# Reading substitutions in a nanobody against a YgjP-like metallopeptidase

The target is a YgjP-like metallopeptidase domain-containing protein, and the binder is a nanobody. Nothing here is assayed: structures and outcomes alike are computed.

Target sequence: MKKSATPDWEPLEETVPFDLFKAEVQAWAQRLEVTPHEIHLRPMKRKWASCSSRGRLTFDTELLRQPAEFRREVIVHELLHLKVPNHGPLFKALLRAYLASDS

Starting nanobody: QVQLQESGGGLVQPGGSLRLSCAASGDTSDIWSLGWYRQSPGKQRELVATIWGEGSTKHVYSVKGRFTISRENAKNAWYLQMNSLKPEDTGVYYCHAVALTFERSWGQGTQVTVSS

Modelled complex:
């Protein structure tokens, strides 16, 4: 778990435990029928999340303090890269379909 | 990659209105969402409203019915119309853009003060 540099504003204590967040990622992975190779949570500067070509998902620790709806969007987006590697029309259509079905 | 500039903040009396603007420059073609956040003194920055590329919006409960997020596509600009302002709305308001790659950008903030 990240322990170092936080945002310039006053951060809250971690509001969602890592185990609960990981369970949320795994639940969506099951729904999308994908299997991430690794799930990491660590401080990031430029992105909320990333997905490597090998299926390693990395999420910014600040995501734990964001609204649940935003967390869901980030999770589904990164998991979808395990099926569709680019942000073309198929990716966008599937992303919207999955997010709409759970709203 | 995307640069954001907020404007429109100021001092206003309770019950008044302000319109915040967020102008984006740089590579704006892949903006997935834009959100307005605020930070009150001594508090964490919190989400106020979000607008997505397809036009859907969501507002947090405390501002629903009073604030409206919107977009002007031709100008690469987003707005937060704030009506019926309350002292509790005082804070620094930031716009926050998220690209489809989930790269993120923050503006520098604009002060809103609601005080009699």

The site combines the target's Met44–Trp48 loop, a strand bearing Asp60, and a helical face running from Glu69 to His77. Numbering is sequential along each chain, with no antibody scheme applied. Each design is compared with the template, the best design up to that point, and CDR1 to CDR3 are the nanobody's variable loops.

## p.Arg104Lys

What is the verdict on p.Arg104Lys, in CDR3?

Result: Predicted neutral, so the template stays. Lysine, like arginine, forms a salt bridge with target Asp60 and hydrogen-bonds to the Met44 backbone. It gives up a bond to the target's Lys47 backbone but lies against Arg46. Either long, positive side chain appears to serve.

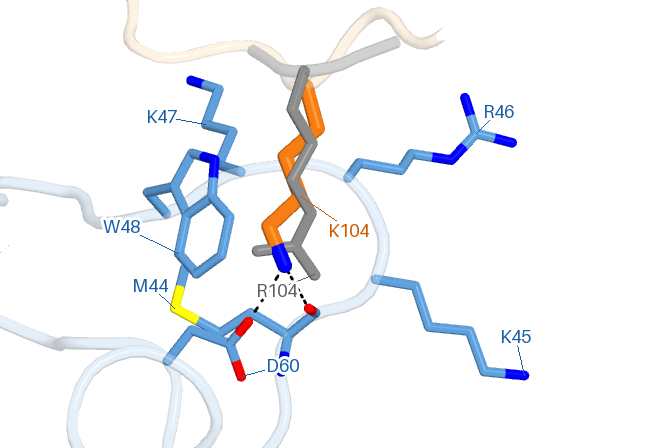
Close-up of p.Arg104Lys beside target Met44–Trp48 and Asp60, with the old side chain gray, the new one orange and target residues blue. Here and below, any dashes link polar atoms that lie close in one sampled model; a bond that most other predictions lack is treated as absent in the text.

## p.Thr101Ala

Is p.Thr101Ala, in CDR3, likely to gain or lose affinity?

Result: Predicted to lose it. Threonine only grazes target Lys47, Ala49 and His87, yet with alanine the nanobody cannot be placed reliably. Such light contacts do not explain the loss; threonine may help shape the loop.

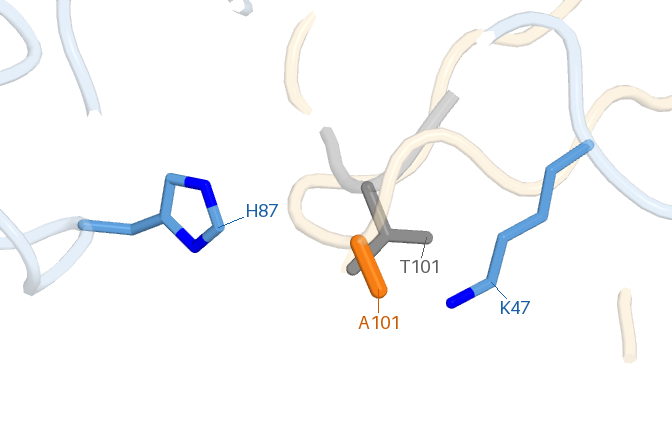
p.Thr101Ala near target Lys47 and His87.

## p.Leu100Phe, p.Phe102Trp and p.Arg104Gly

A basic question: what do these CDR3 substitutions do to affinity?

Result: They are predicted to reduce it, and the binding mode becomes uncertain. In the template, Leu100 rests against target His87 and Lys92, and Phe102 against Trp48, Val74 and His77. Both grow bulkier, while glycine removes the charge that pairs with target Asp60. Any of the three could be responsible.

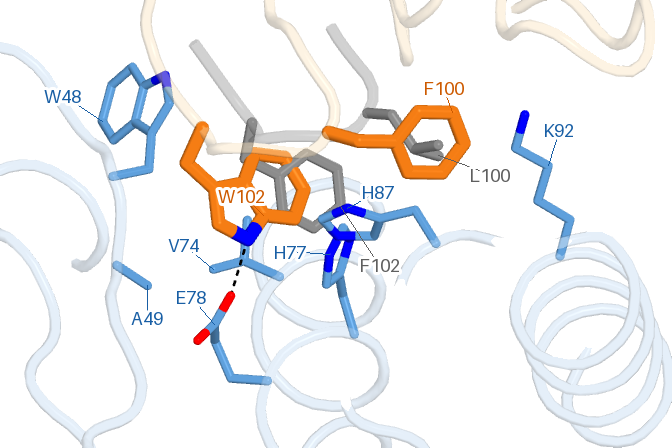
p.Leu100Phe and p.Phe102Trp among target Trp48, Val74, His77, His87 and Lys92.

## p.Glu54Tyr, p.Leu100Asn and p.Glu103Gly

What is the verdict on this CDR2 and CDR3 combination?

Result: Predicted detrimental, with no dependable placement. Tyrosine cannot keep Glu54's salt bridge to target Arg96, asparagine offers less nonpolar surface than leucine, and glycine removes the side chain lying against target Lys47. Their effects cannot be separated.

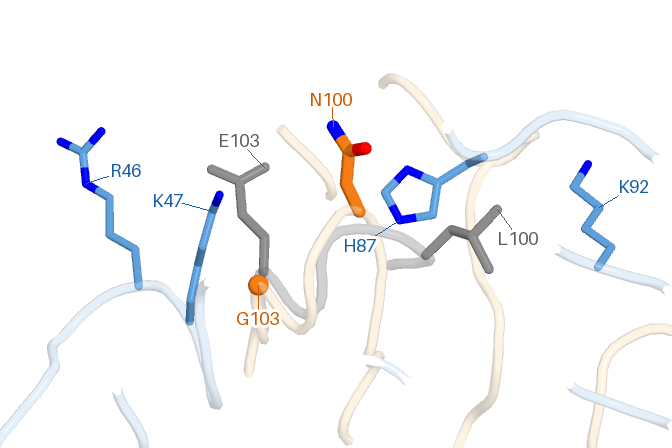
p.Leu100Asn and p.Glu103Gly, laid onto the template's pose, near target Arg46, Lys47, His87 and Lys92.

## p.Leu100Tyr

Is p.Leu100Tyr likely to gain or lose affinity?

Result: Likely neither in the model, and the template stays. Tyrosine lies against target His77, His87 and Lys92, keeping the backbone hydrogen bond to His87 but not to His77. Binder Trp32 trades target Leu95 for Val74 and His77, and binder Trp52 loses its hydrogen bond to Glu73. Position 100 seems able to take a ring, without net benefit.

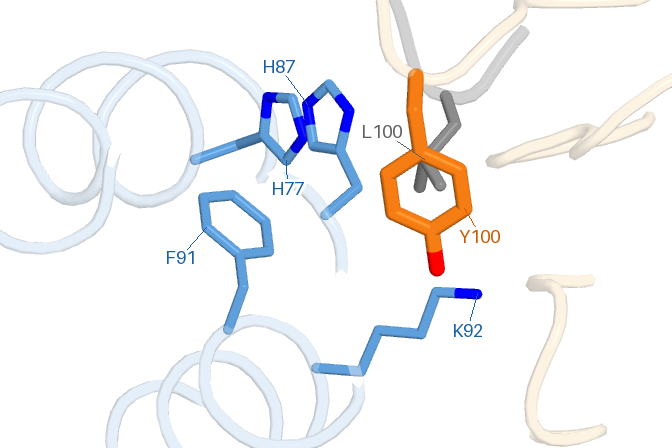
p.Leu100Tyr beside target His77, His87, Phe91 and Lys92.

## p.Trp32Ile and p.Glu103Lys

What does this CDR1 and CDR3 pair do to affinity?

Result: It is predicted to reduce it, leaving the arrangement unresolved. Isoleucine replaces a ring touching target Leu95, and lysine puts a positive charge where glutamate met target Lys47. Repulsion is plausible, but neither substitution is isolated.

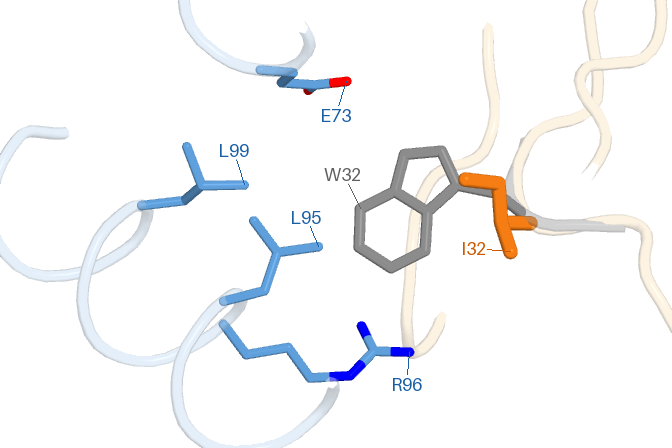
p.Trp32Ile, laid onto the template's pose, near target Glu73, Leu95, Arg96 and Leu99.

## p.Lys58Tyr, p.Leu100Lys and p.Glu103Tyr

What is the verdict on these substitutions in CDR2 and CDR3?

Result: Predicted detrimental, with no trustworthy pose. The charge on binder Lys58 that pairs with target Glu69 goes, a lysine arrives near target Lys92, and the acid beside target Lys47 disappears. Poorer charge matching may be the shared cause.

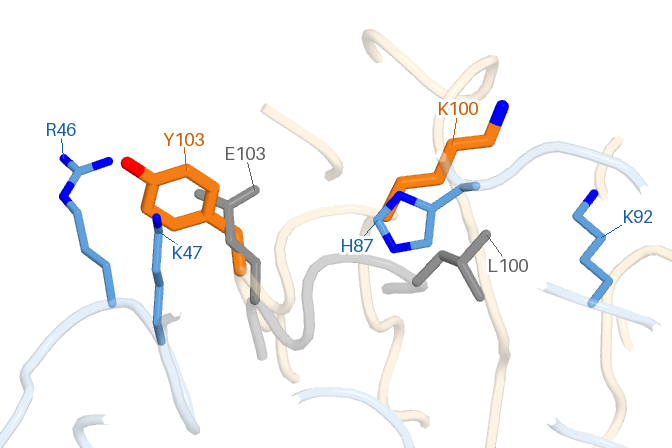
p.Leu100Lys and p.Glu103Tyr near target Arg46, Lys47, His87 and Lys92.

## p.Thr101Asn

Is p.Thr101Asn likely to gain or lose affinity?

Result: Predicted affinity holds, so the template stays. Asparagine brushes the same target residues as threonine, although binder Lys58 eases away from target Glu69. Set beside alanine, this suggests that a compact polar side chain suits position 101.

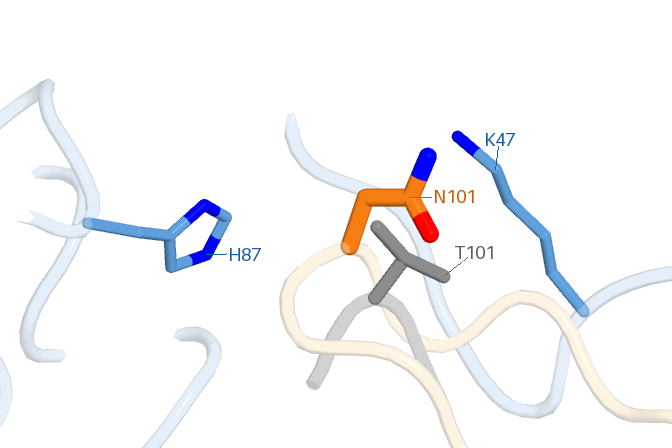
p.Thr101Asn near target Lys47 and His87.

## p.Trp52Asn, p.Lys58His and p.Arg104Lys

Simply put, what do these substitutions do to affinity?

Result: They are predicted to raise it, and this design becomes the template. In CDR2, Asn52 only skims target Glu73, to which tryptophan hydrogen-bonded, and His58 leans on target Pro67 instead of pairing with Glu69. Lys104 keeps the bridge to target Asp60. Lysine alone was neutral, which points toward CDR2 or the combination, but the contacts do not explain the gain.

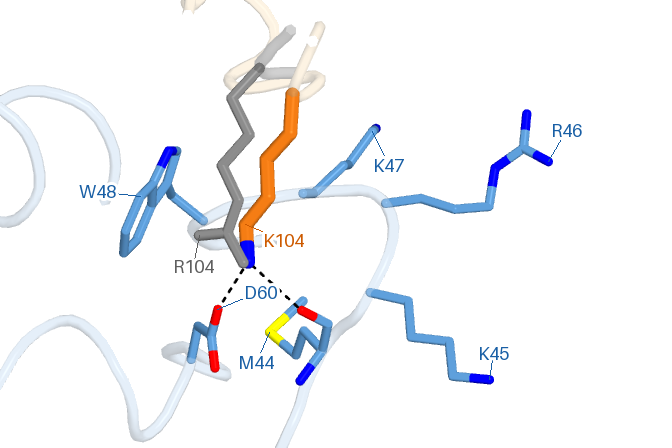
p.Arg104Lys beside target Met44–Trp48 and Asp60.

## p.Glu54Gly and p.Val98Ile

What is the verdict on this CDR2 and CDR3 pair?

Result: Predicted detrimental. Glycine drops what is now a faint contact with target Arg96, while isoleucine meets target Trp48 and Phe70 just as valine does. Crowding from the larger side chain or a looser CDR2 could be responsible; the contacts do not decide.

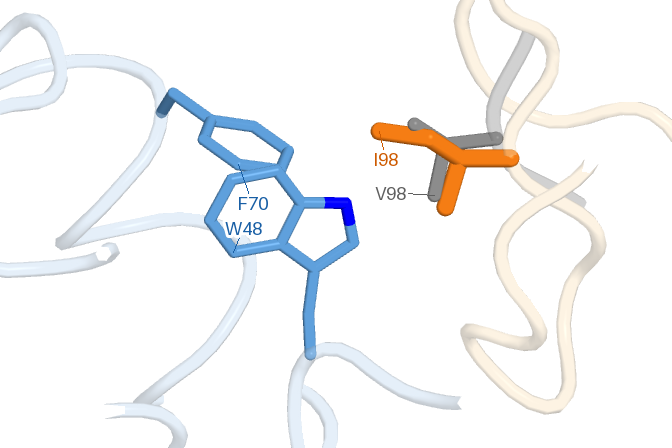
p.Val98Ile against target Trp48 and Phe70.

## p.Ser56Arg and p.Leu100Glu

Is this CDR2 and CDR3 variant likely to gain or lose affinity?

Result: Predicted to gain, and both substitutions enter the template. Serine hardly reaches target Glu69, whereas arginine forms a salt bridge with it. Glu100 stays against target His87, pairs with Lys92 and regains the backbone hydrogen bond to His77. Each supplies a complementary charge, though their shares of the gain are unknown.

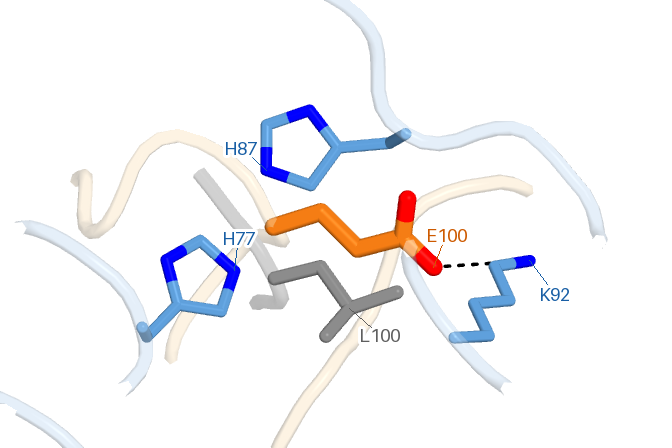
p.Leu100Glu beside target His77, His87 and Lys92.

## p.Trp32Thr and p.Lys104Val

What do these CDR1 and CDR3 substitutions do to affinity?

Result: They are predicted to reduce it sharply, and the nanobody shifts. Threonine loses tryptophan's contact with target Leu95. Valine keeps the backbone pairing with target Arg46 but, being short and uncharged, loses Asp60, Met44 and Trp48. That makes position 104 the likelier cause, though it is not isolated.

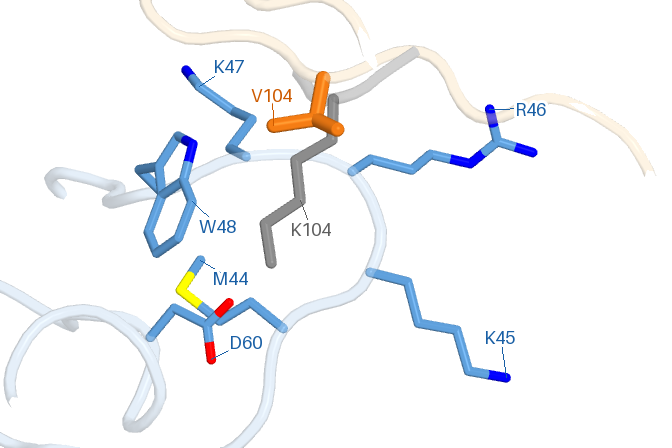
p.Lys104Val beside target Met44–Trp48 and Asp60.

## p.His58Leu and p.Phe102Tyr

What is the verdict on these two substitutions?

Result: Predicted strongly detrimental, with no convincing placement. Leucine replaces the ring against target Pro67. Tyrosine adds a hydroxyl where phenylalanine nestles among target Trp48, Ala49, Val74, His77 and Glu78. That space may have no room for it, but either substitution could contribute.

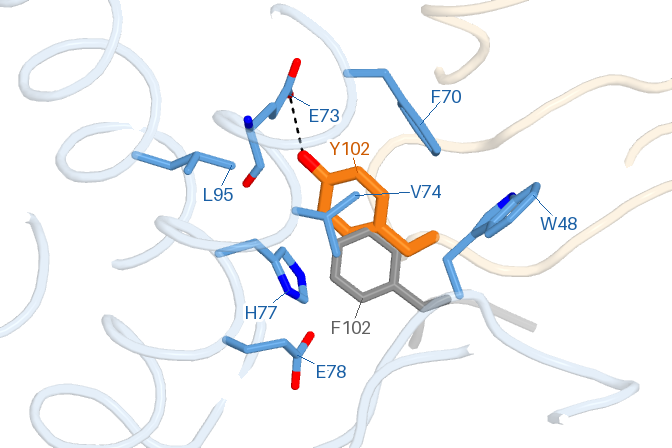
p.Phe102Tyr among target Trp48, Phe70, Val74, His77 and Glu78.

## p.Thr101Arg

Is p.Thr101Arg likely to gain or lose affinity?

Result: The prediction is a probable loss, and the template stays. Arginine, like threonine, only grazes target Lys47 and Ala49, so the contacts give no clear reason. A long, positive side chain may suit this spot near Lys47 less well than a compact polar one.

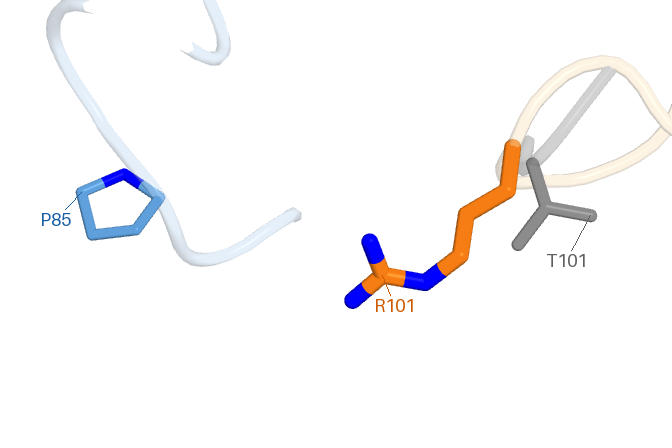
p.Thr101Arg with target Pro85.

## p.Asn52Trp

What does restoring tryptophan with p.Asn52Trp do to affinity?

Result: It leaves predicted affinity about the same, so asparagine stays. The ring settles against target Glu73, and binder Arg56 gains a salt bridge to that residue. Added contacts need not improve a design, and position 52 appears to accept either size.

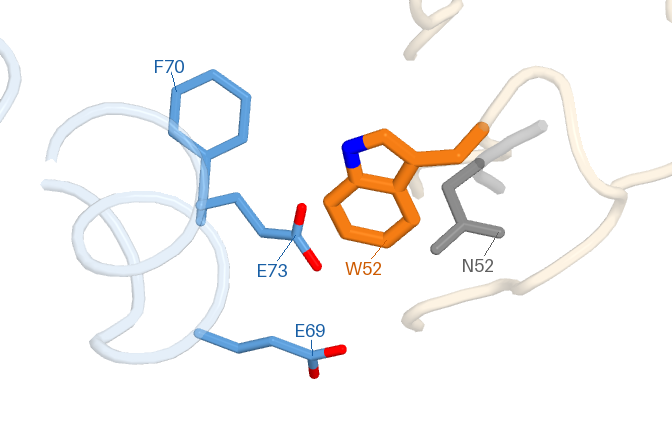
p.Asn52Trp beside target Glu69, Phe70 and Glu73.

## p.Arg56Pro

What is the verdict on p.Arg56Pro?

Result: Predicted detrimental. Proline loses the salt bridge to target Glu69 and finds no other partner. Binder His58 leaves target Pro67 to hydrogen-bond with Glu69, apparently without compensating. This supports a role for arginine's charge, although proline may also distort CDR2.

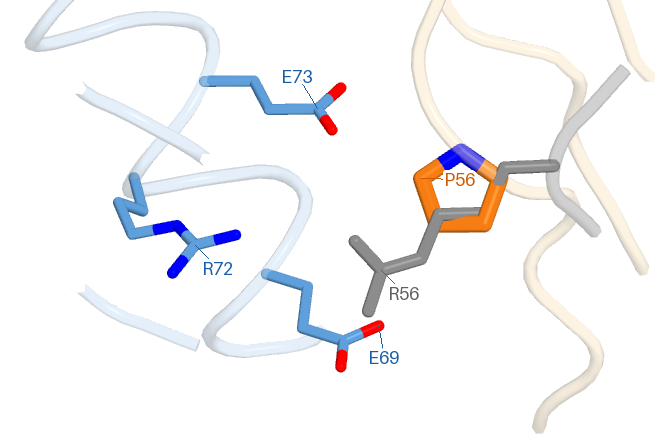
p.Arg56Pro near target Glu69, Arg72 and Glu73.

## p.Trp32Gly

Is p.Trp32Gly likely to gain or lose affinity?

Result: Predicted to gain, and glycine joins the template. Tryptophan's contact with target Leu95 disappears and glycine makes none, so the contacts do not explain the improvement. Less bulk or more flexibility in CDR1 may let the nanobody seat better. The earlier losses with isoleucine and threonine here may therefore owe more to the accompanying substitutions.

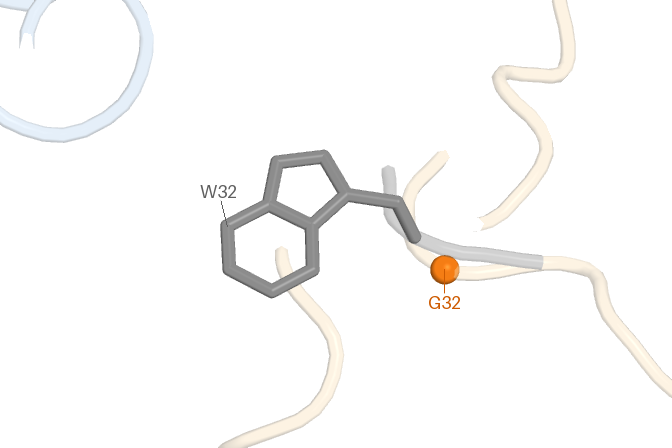
p.Trp32Gly, with the old binder laid onto the new pose and no target residue close enough to draw.

## p.His96Met

What does p.His96Met, at the base of CDR3, do to affinity?

Result: It is predicted to raise it, giving a new template. Both side chains lie against target Trp48, but flexible, nonpolar methionine may fit the ring better. Binder Trp106 also gains a hydrogen bond to the target's Lys45 backbone, while binder Glu103 loses touch with Lys47.

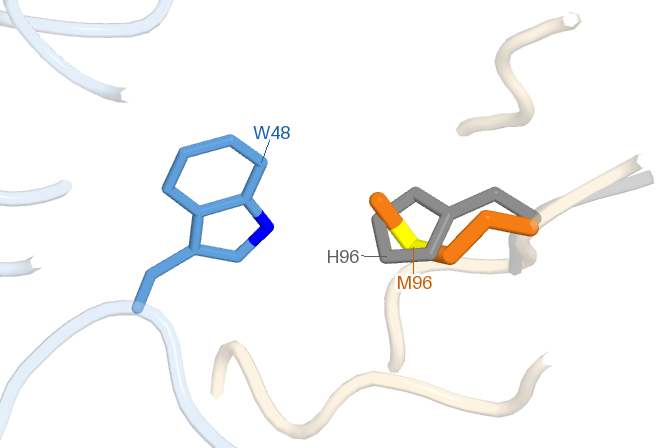
p.His96Met against target Trp48.

## p.Met96Ala and p.Phe102Asn

What is the verdict on this CDR3 pair?

Result: Predicted strongly detrimental. Alanine no longer reaches target Trp48. Asparagine keeps the backbone pairing with Trp48, still touches target His77 and hydrogen-bonds to Glu78, but gives up phenylalanine's side-chain contacts with Trp48, Phe70, Glu73 and Val74. Together they strip nonpolar cover from the site, which one new polar bond seemingly cannot replace.

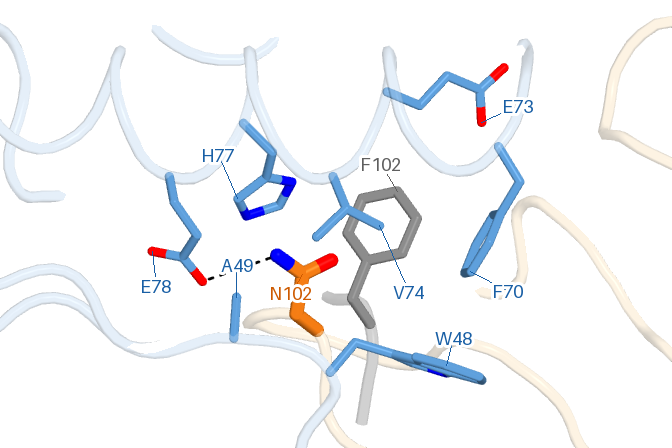
p.Phe102Asn among target Trp48, Phe70, Val74, His77 and Glu78.

## The overall best design

The best design carries p.Trp32Gly, p.Trp52Asn, p.Ser56Arg, p.Lys58His, p.His96Met, p.Leu100Glu and p.Arg104Lys. It is predicted to bind far better than the start, with a confidently modelled interface.

Final nanobody: QVQLQESGGGLVQPGGSLRLSCAASGDTSDIGSLGWYRQSPGKQRELVATINGEGRTHHVYSVKGRFTISRENAKNAWYLQMNSLKPEDTGVYYCMAVAETFEKSWGQGTQVTVSS

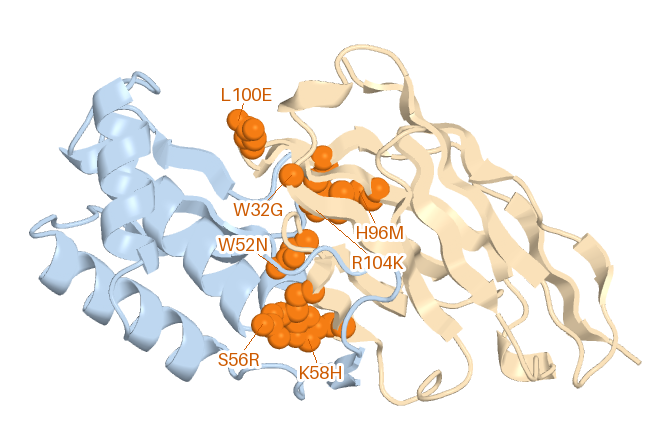
The whole final complex, with the target pale blue, the binder pale orange and side chains that differ from the start as orange spheres.

## What this target wants from a binder

The predictions favor nonpolar cover for target Trp48 and its helical neighbours: methionine at binder position 96, valine at 98 and phenylalanine at 102. Binder residues 102 and 104 also pair backbone to backbone with target Trp48 and Arg46. Position 104 suits lysine or arginine, long enough to reach target Asp60 and the Met44 backbone.

In CDR2, the predictions favor Arg56, which finally pairs with target Glu10 and Glu69, and retain His58 against Glu10, Leu12 and Pro67. Binder Thr57, His59, Leu47 and Lys64 also engage the target's Asp8–Leu12 stretch, and Tyr37 bonds to Gln66, but these binder positions are untested.

Glycine is favored over tryptophan at 32, and a compact polar residue at 101. Positions 52 and 100 look more permissive, and Glu100 is not among the final model's main contacts.

The predictions argue against proline at 56, alanine at 101 and probably arginine there too. On the evidence of combined substitutions only, they also discourage removing the charge at 104, shrinking 96 to alanine, or replacing Phe102 or Glu103.